# Designing a minibinder against the Gemmata tail terminator

The target is the tail terminator from Gemmata, and the sequence used here may be a single domain of it. Its binding site is a surface of strands and bordering loops, where nonpolar side chains lie among many charged ones.

Target sequence: MSDAKFEEWRELFGKAIDAPEVVTFLAKYPEHKIDKPSDGRQHVVAKKHGLELVFGLPDGSHAGGGSARQRVLITAFLNSEAVPKFKSFADLPLGLTFSDGHDELTAKLGAPERVWTADGGAVRSARWRVGDLLLDADYRADQSGTRVFTLMIPTVVKS

Starting minibinder, 64 residues: MKFSYFEKHMLKKDGEILEENPKEKSKIEDIEVNYIYKVKYEGKKYILYLNAEYEVFYVEEIKE

Here is the predicted structure of the unmutated complex.
């Protein structure tokens, strides 16, 4: 029923970079780098851990910038080694693995809310709503698994 | 102009596709172009260039 890793993610979304929960989470990735804010967003990257976090305005906008307190976690990229210069993120939530393709994810998560296909019908990506977050999977070109899982707050997505 | 990984992700995923293959282009910066889309996103229009992994690697804003 509950997935402790997913619940940890839910606690982080909507929190500023200096929130206690975020500070505690980032301490698990001591080699992370916090980039300077740009265009209303601030990125935290831990390439050796397959992780990139994006802090931005809760509505997903970037116009007019924002203060550090107004920027909150809006997106997390959980990268596999298929993404250049990243190592695979180890603690995927929801029983996900990077060897999961579309059929495996559909079995684990149910029918996706949205699917992206390329010419010729190949499924390239899918999106699920899981609780109060969105989860994207971007598949490998050869369909052998997932290159990146992305968690997002729903307000950054235009309907 | 430069677009972050997040911005490219959002353009691909949530951009409204206005036209597929709006122009012919085989390579950009020595990278083979596999897909080209014209999209509308947040009131602006863009040409997205995607590689074989279906990733956006180049973005051109259409200024009108």
């Amino acid at each position: 029923m509950s997935d402790a890793k997913f619940e940890e993610w839910r606690e982080l979304f909507g929190k500023a970079i200096d929130a206690p929960e975020v500070v505690t989470f980032l301490a698990k990735y001591p080699e992370h780098k916090i980039d300077k804010p740009s265009d209303g967003r601030q990125h935290v990257v831990a390439k050796k851990h397959g992780l990139e976090l994006v802090f931005g305005l809760p509505d997903g906008s970037h116009a007019g910038g924002g203060s550090a307190r107004q920027r909150v976690l809006i997106t997390a990229f959980l990268n596999s080694e298929a993404v250049p210069k990243f190592k695979s993120f180890a603690d995927l939530p929801l029983g996900l693995t990077f060897s999961d393709g579309h059929d495996e994810l559909t079995a684990k998560l149910g029918a996706p809310e949205r699917v992206w296909t390329a010419d010729g019908g190949a499924v390239r990506s899918a999106r699920w709503r899981v609780g109060d977050l969105l989860l994207d999977a971007d598949y490998r070109a050869d369909q052998s698994g997932t290159r990146v899982f992305t968690l997002m707050i729903p307000t950054v997505v235009k309907s | 102009m430069k677009f972050s990984y997040f911005e490219k992700h959002m353009l691909k995923k949530d951009g409204e596709i206005l036209e597929e293959n709006p122009k012919e282009k085989s390579k950009i910066e020595d990278i083979e172009v596999n897909y080209i889309y014209k999209v509308k996103y947040e009131g602006k229009k863009y040409i997205l260039y995607l590689n074989a992994e279906y990733e956006v690697f180049y973005v051109e804003e259409i200024k009108e």

At the start, the binder's first helix lies across the target's strands, reaching from V54, I74 and F77 to W116, R127 and D138. A binder loop, residues 53 to 55, meets target A118, R124, A141 and R147.

All structures and binding effects described here are computed, and none has been measured. Each trial makes one or more swaps in the reference, meaning the best design so far.

## 1. Y41F

Against the reference, Y41F is predicted to give a poorer binder. Binder Y41, in the second strand, only grazes target V156, and the variant cannot be placed on the target with confidence. The swap removes just a hydroxyl, and so faint a contact does not explain the loss.

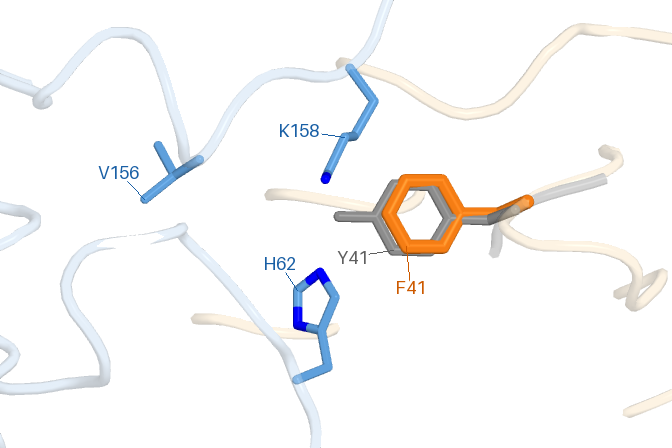
Y41F near target H62, V156 and K158, with the old side chain in gray, the new one in orange and target residues in blue. Each close-up shows one of several predicted models, with close polar atoms joined by dashes; the text counts only contacts that most of the models share.

## 2. D14M

The D14M variant is expected to bind far more weakly than the reference. Binder D14, in the first helix, forms a salt bridge with target R127 and rests against V157. The variant has no reliable pose. Methionine cannot pair with a positive charge, so the missing bridge is a likely cause.

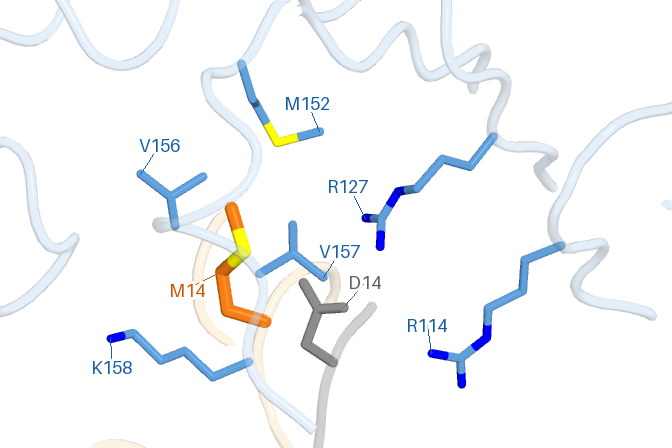
D14M with target R114, R127, M152 and V157.

## 3. E53D

E53D, in the binder's loop, has a neutral predicted influence on binding, and the reference stays. Binder E53 hydrogen bonds to the backbone of target A141 and forms a salt bridge with R147. The shorter aspartate gives up both, but still lies against target R147 and gains a backbone hydrogen bond with R124, which may compensate.

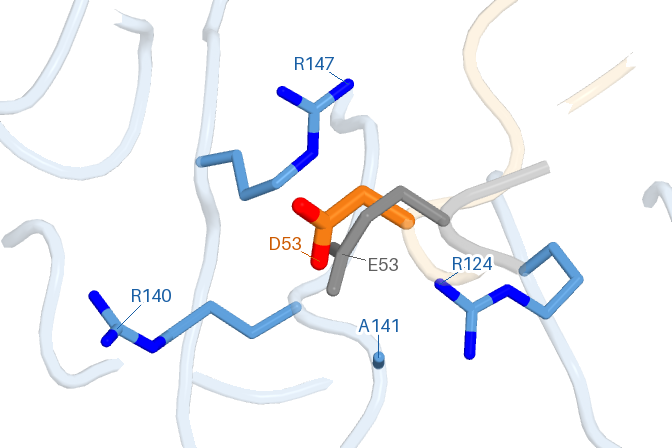
E53D with target R124, R140, A141 and R147.

## 4. F6M and Y54L

Together, F6M and Y54L are predicted to make a far poorer binder than the reference. On the helix, binder F6 nestles among target R41, V54, I74, T75 and F77, while binder Y54 lies on target A118 and R124. No dependable complex emerges for the variant. Both replacements are hydrophobic, so ring shape may matter, though neither swap can be blamed alone.

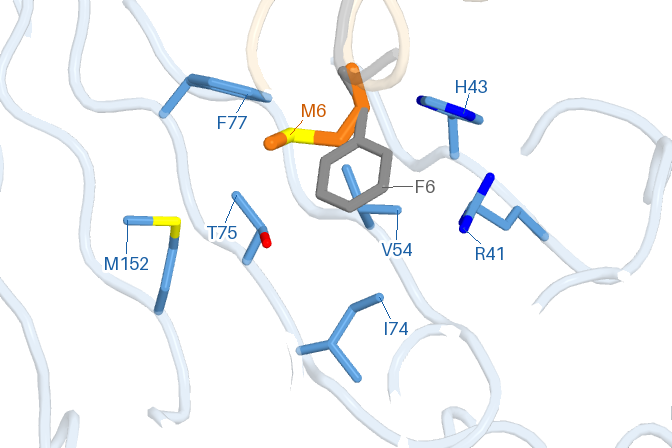
F6M, laid onto the earlier design's pose, with target R41, V54, I74, T75 and F77.

## 5. S4Q

The S4Q variant is expected to show much weaker binding than the reference. Binder S4, in the loop just before the first helix, only brushes target H43, and with glutamine the binder's placement becomes uncertain. A longer side chain may fit poorly here, but the contacts do not establish that.

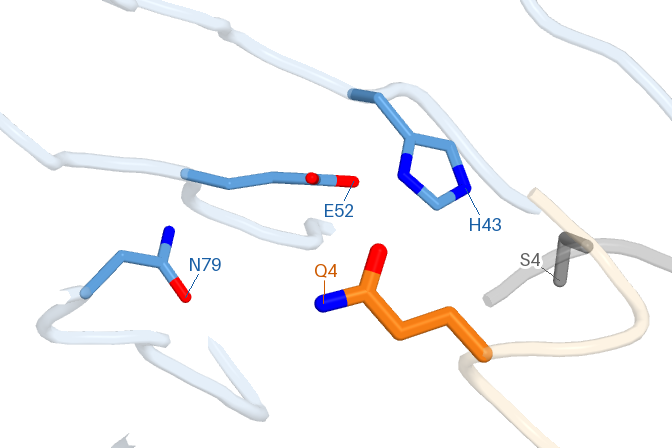
S4Q, laid onto the earlier design's pose, with target H43, E52 and N79.

## 6. K12N

K12N, in the first helix, is predicted to favor binding greatly, and the variant becomes the reference. The binder trades a salt bridge with target D138 for a hydrogen bond to target R124. A short, neutral amide plausibly suits the neighborhood of that arginine better than another positive charge.

Contacts also change along the helix. Binder Y5 gains packing on target E52 and a hydrogen bond to N79, and binder H9 settles against target D136. Binder E7 and K13 lose their salt bridges to target R41 and D136, respectively. The benefit may therefore come from how the whole helix sits.

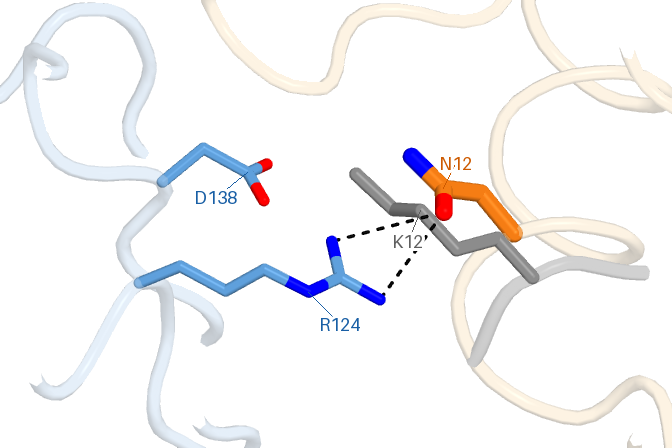
K12N with target R124 and D138.

## 7. H9R and K13I

Against the reference, H9R with K13I is predicted to leave a far poorer binder. Binder H9 lies on target F77 and T150 and hydrogen bonds to D136. Binder K13 runs along target W116 and pairs with D138. The variant finds no convincing pose. Arginine may fit badly in the histidine's space, and isoleucine cannot form a salt bridge, so either helix swap could be responsible.

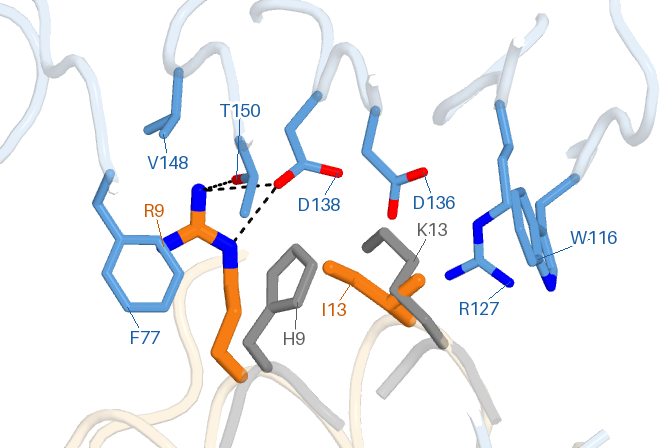
H9R and K13I with target F77, W116, D136, D138 and T150.

## 8. E53D and E55L

The variant with E53D and E55L is expected to bind far more weakly than the reference. Binder D53 keeps the hydrogen bond to the backbone of target A141. Binder L55 touches target P84 and R147, but lacks the glutamate's salt bridge to R147. Since E53D alone is neutral in trial 3, the lost charge at 55 is the likelier cause, although that trial precedes K12N.

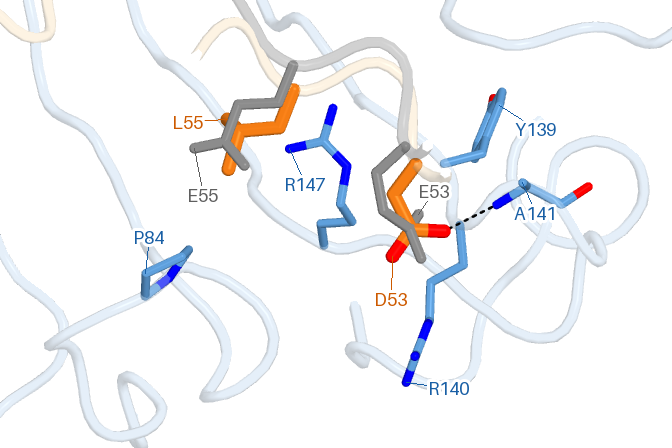
E53D and E55L with target P84, A141 and R147.

## 9. F6Q and E53F

F6Q in the helix and E53F in the loop are together predicted to disfavor binding heavily. In the reference, binder F6 covers the patch around target V54, I74 and F77, and binder E53 meets target A141 and R147. The variant's position is unresolved. Putting a polar group on a nonpolar patch and removing an acid beside an arginine could each be costly.

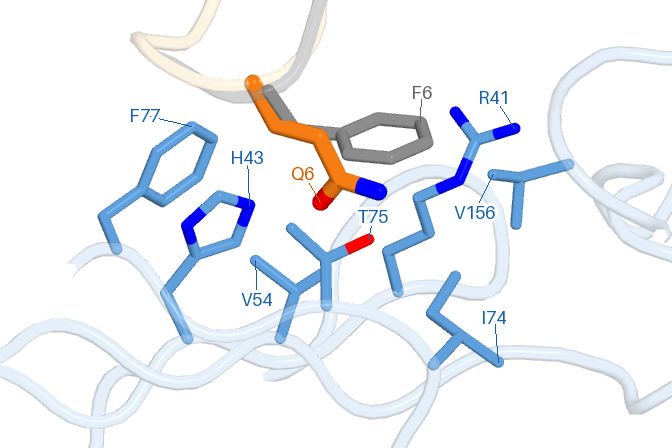
F6Q, laid onto the earlier design's pose, with target V54, I74, F77 and V156.

## 10. Y5I and F6N

Y5I with F6N is predicted to yield a much poorer binder than the reference. The pose shifts. Binder residue 5 leaves target E52, F77 and N79 and merely skims V83 and P84. Binder N6 keeps contact with target F77, but moves from V54 and I74 toward N79 and V148. Binder H9 also loses its hydrogen bond to target D136. New hydrogen bonds elsewhere apparently cannot make up for removing both rings.

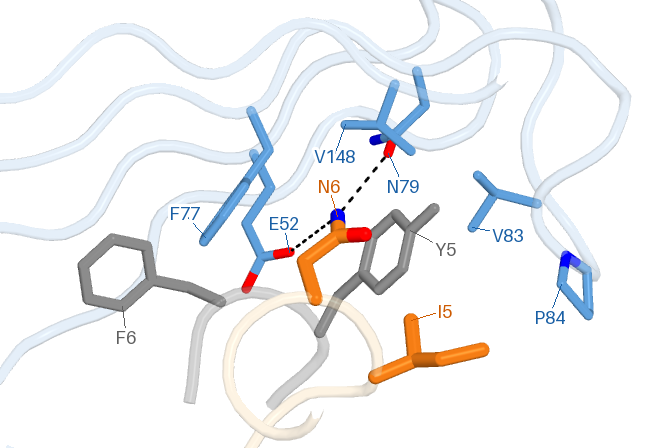
Y5I and F6N, with the old binder laid onto the new pose, beside target E52, F77, N79 and V148.

## 11. S4G and Y54E

The variant carrying S4G and Y54E is expected to show far weaker binding than the reference. Binder G4 makes no lasting target contact. Binder E54 still lies on target A118 and R124, but exchanges a hydrogen bond to the D119 backbone for a backbone hydrogen bond with R124. Binder Y5 also lets go of target E52 and N79. Glycine may loosen the start of the helix, or glutamate may replace the ring poorly.

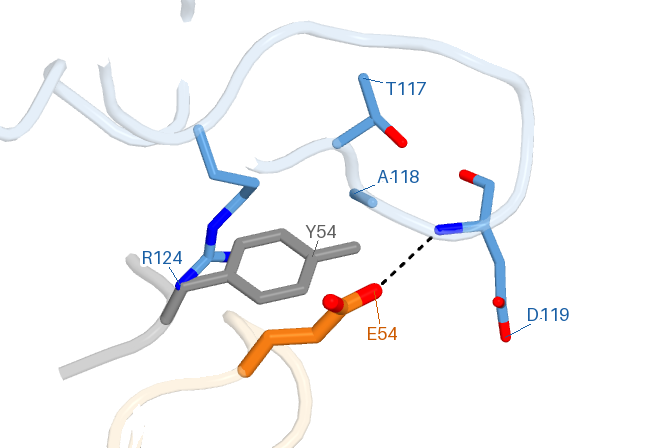
Y54E with target T117, A118, D119 and R124.

## 12. E53L and Y54V

E53L and Y54V, neighbors in the loop, are predicted to disfavor binding sharply. The original residues hydrogen bond to the target's backbone at A141 and D119, respectively, and the variant has no trustworthy pose. Neither new side chain can form hydrogen bonds, which suggests that this loop needs more than hydrophobic bulk.

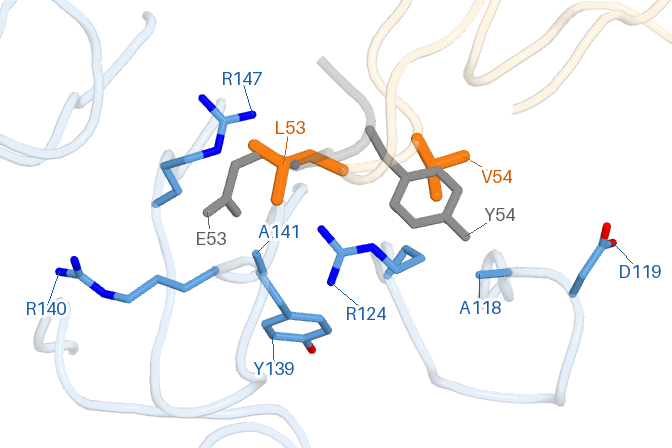
E53L and Y54V with target A118, D119, R124, A141 and R147.

## 13. F6Y and E7D

Against the reference, F6Y with E7D is predicted to make a better binder, and both swaps carry forward. Binder Y6 keeps the ring's contacts apart from target V156. Binder E7 sits close to the like charge of target D39, whereas the shorter D7 forms a salt bridge with target R41. Turning repulsion into attraction is a plausible explanation, though this trial does not separate the swaps.

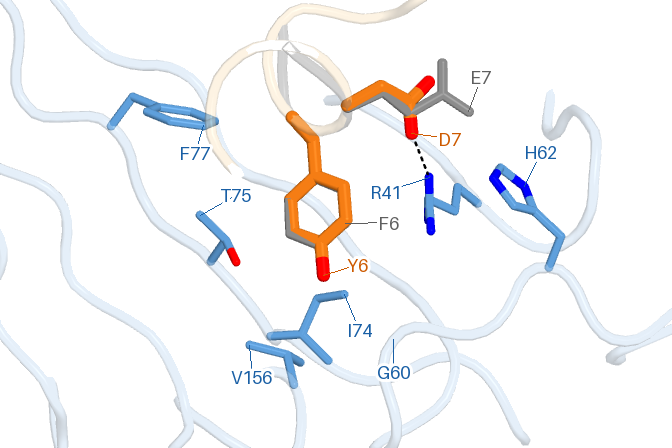
F6Y and E7D with target R41, I74, T75, F77 and V156.

## 14. Y5R

The Y5R variant is expected to bind more strongly than the reference, and takes its place. Like tyrosine, arginine at this helix position lies against target F77 and hydrogen bonds to N79. It also turns simple packing on target E52 into a salt bridge. That pairing probably outweighs the contact that binder Y6 loses with target F77.

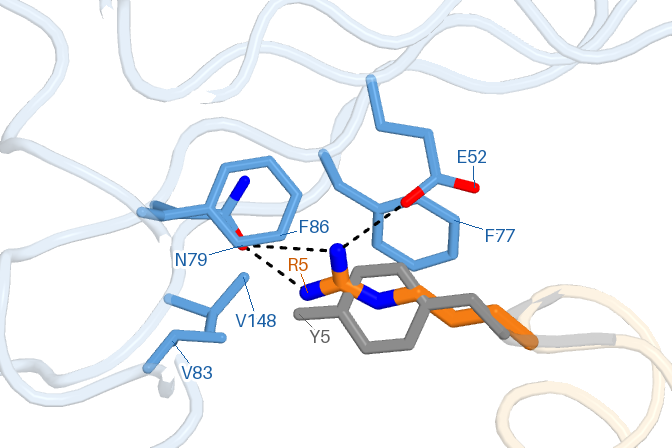
Y5R with target E52, F77 and N79.

## 15. Y6F

Y6F, which restores the original helix residue, has a neutral predicted influence on binding, so Y6 stays. Both rings sit against target R41, V54, I74 and T75, and phenylalanine also reaches G60 and V156. The hydroxyl seems dispensable, pointing to E7D as the likelier source of the gain in trial 13.

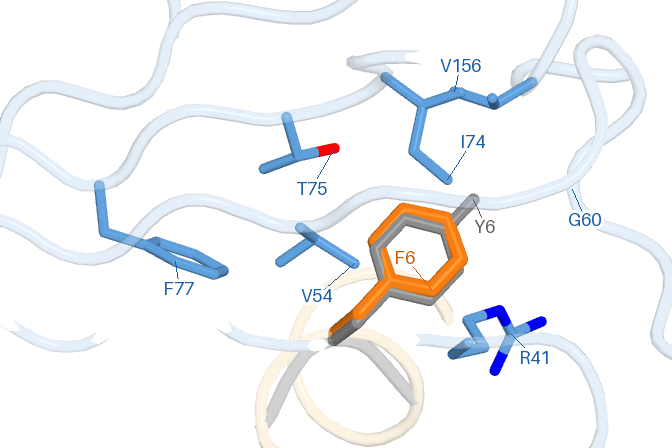
Y6F with target R41, V54, G60, I74, T75 and V156.

## 16. S4I

Against the reference, S4I is predicted to leave a poorer binder. Isoleucine presses on target R41 and H43, which serine hardly reaches. Binder N12 regains a hydrogen bond to target R124, while binder K13 loses one to target S125. The added packing does not pay off, perhaps because a small polar residue better suits the entry to the helix.

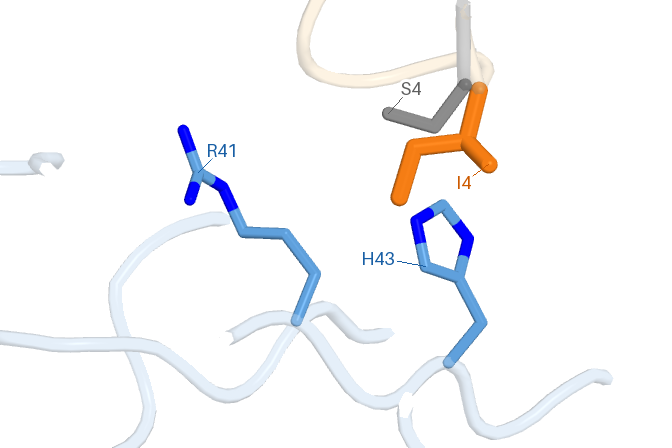
S4I with target R41 and H43.

## 17. M10F

The M10F variant is expected to bind on par with the reference, so M10 stays. On the helix, phenylalanine keeps methionine's contact with target V156 and adds M152. Meanwhile, binder K13 loses its hydrogen bond to target S125, and binder D14 comes away from target V157. These changes may cancel.

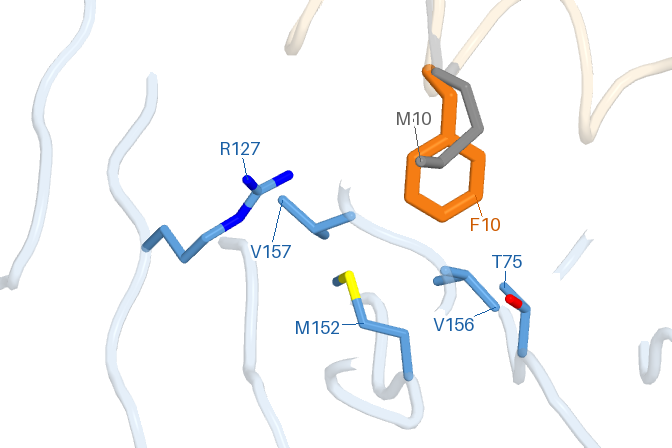
M10F with target M152, V156 and V157.

## The final design

The best design comes from trial 14 and carries Y5R, F6Y, E7D and K12N. It is predicted to bind far better than the start, with a confidently modelled interface.

Final sequence: MKFSRYDKHMLNKDGEILEENPKEKSKIEDIEVNYIYKVKYEGKKYILYLNAEYEVFYVEEIKE

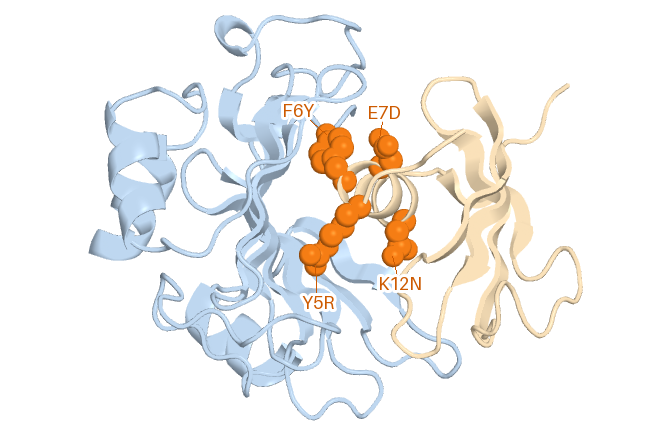
The final complex, with the target in pale blue, the binder in pale orange and side chains that differ from the start as orange spheres.

## What this target wants from a binder

The predictions favor a first helix with an aromatic anchor surrounded by matched polar groups. Binder position 6 takes phenylalanine or tyrosine against target V54, I74 and T75. Arginine at binder position 5 pairs with target E52, and aspartate at 7 with target R41. Position 10 accepts methionine or phenylalanine against target V156. Asparagine is strongly preferred to lysine at 12, although its hydrogen bond to target R124 does not persist in the final model.

The predictions also favor keeping binder D14 beside target R114 and R127. Binder H9 and K13, facing target D136 and D138, appear worth keeping too, though they are only tested together. In the binder's loop, either acid serves at 53, while paired swaps suggest retaining Y54 against target A118 and R124, and E55 against target R147.

Changes to avoid in the binder are replacing S4 with glutamine or isoleucine, removing the Y41 hydroxyl, and exchanging interface acids for hydrophobic residues. Every variant without a ring at 6 or at 54 is also predicted to bind far more weakly, although each carries a second swap.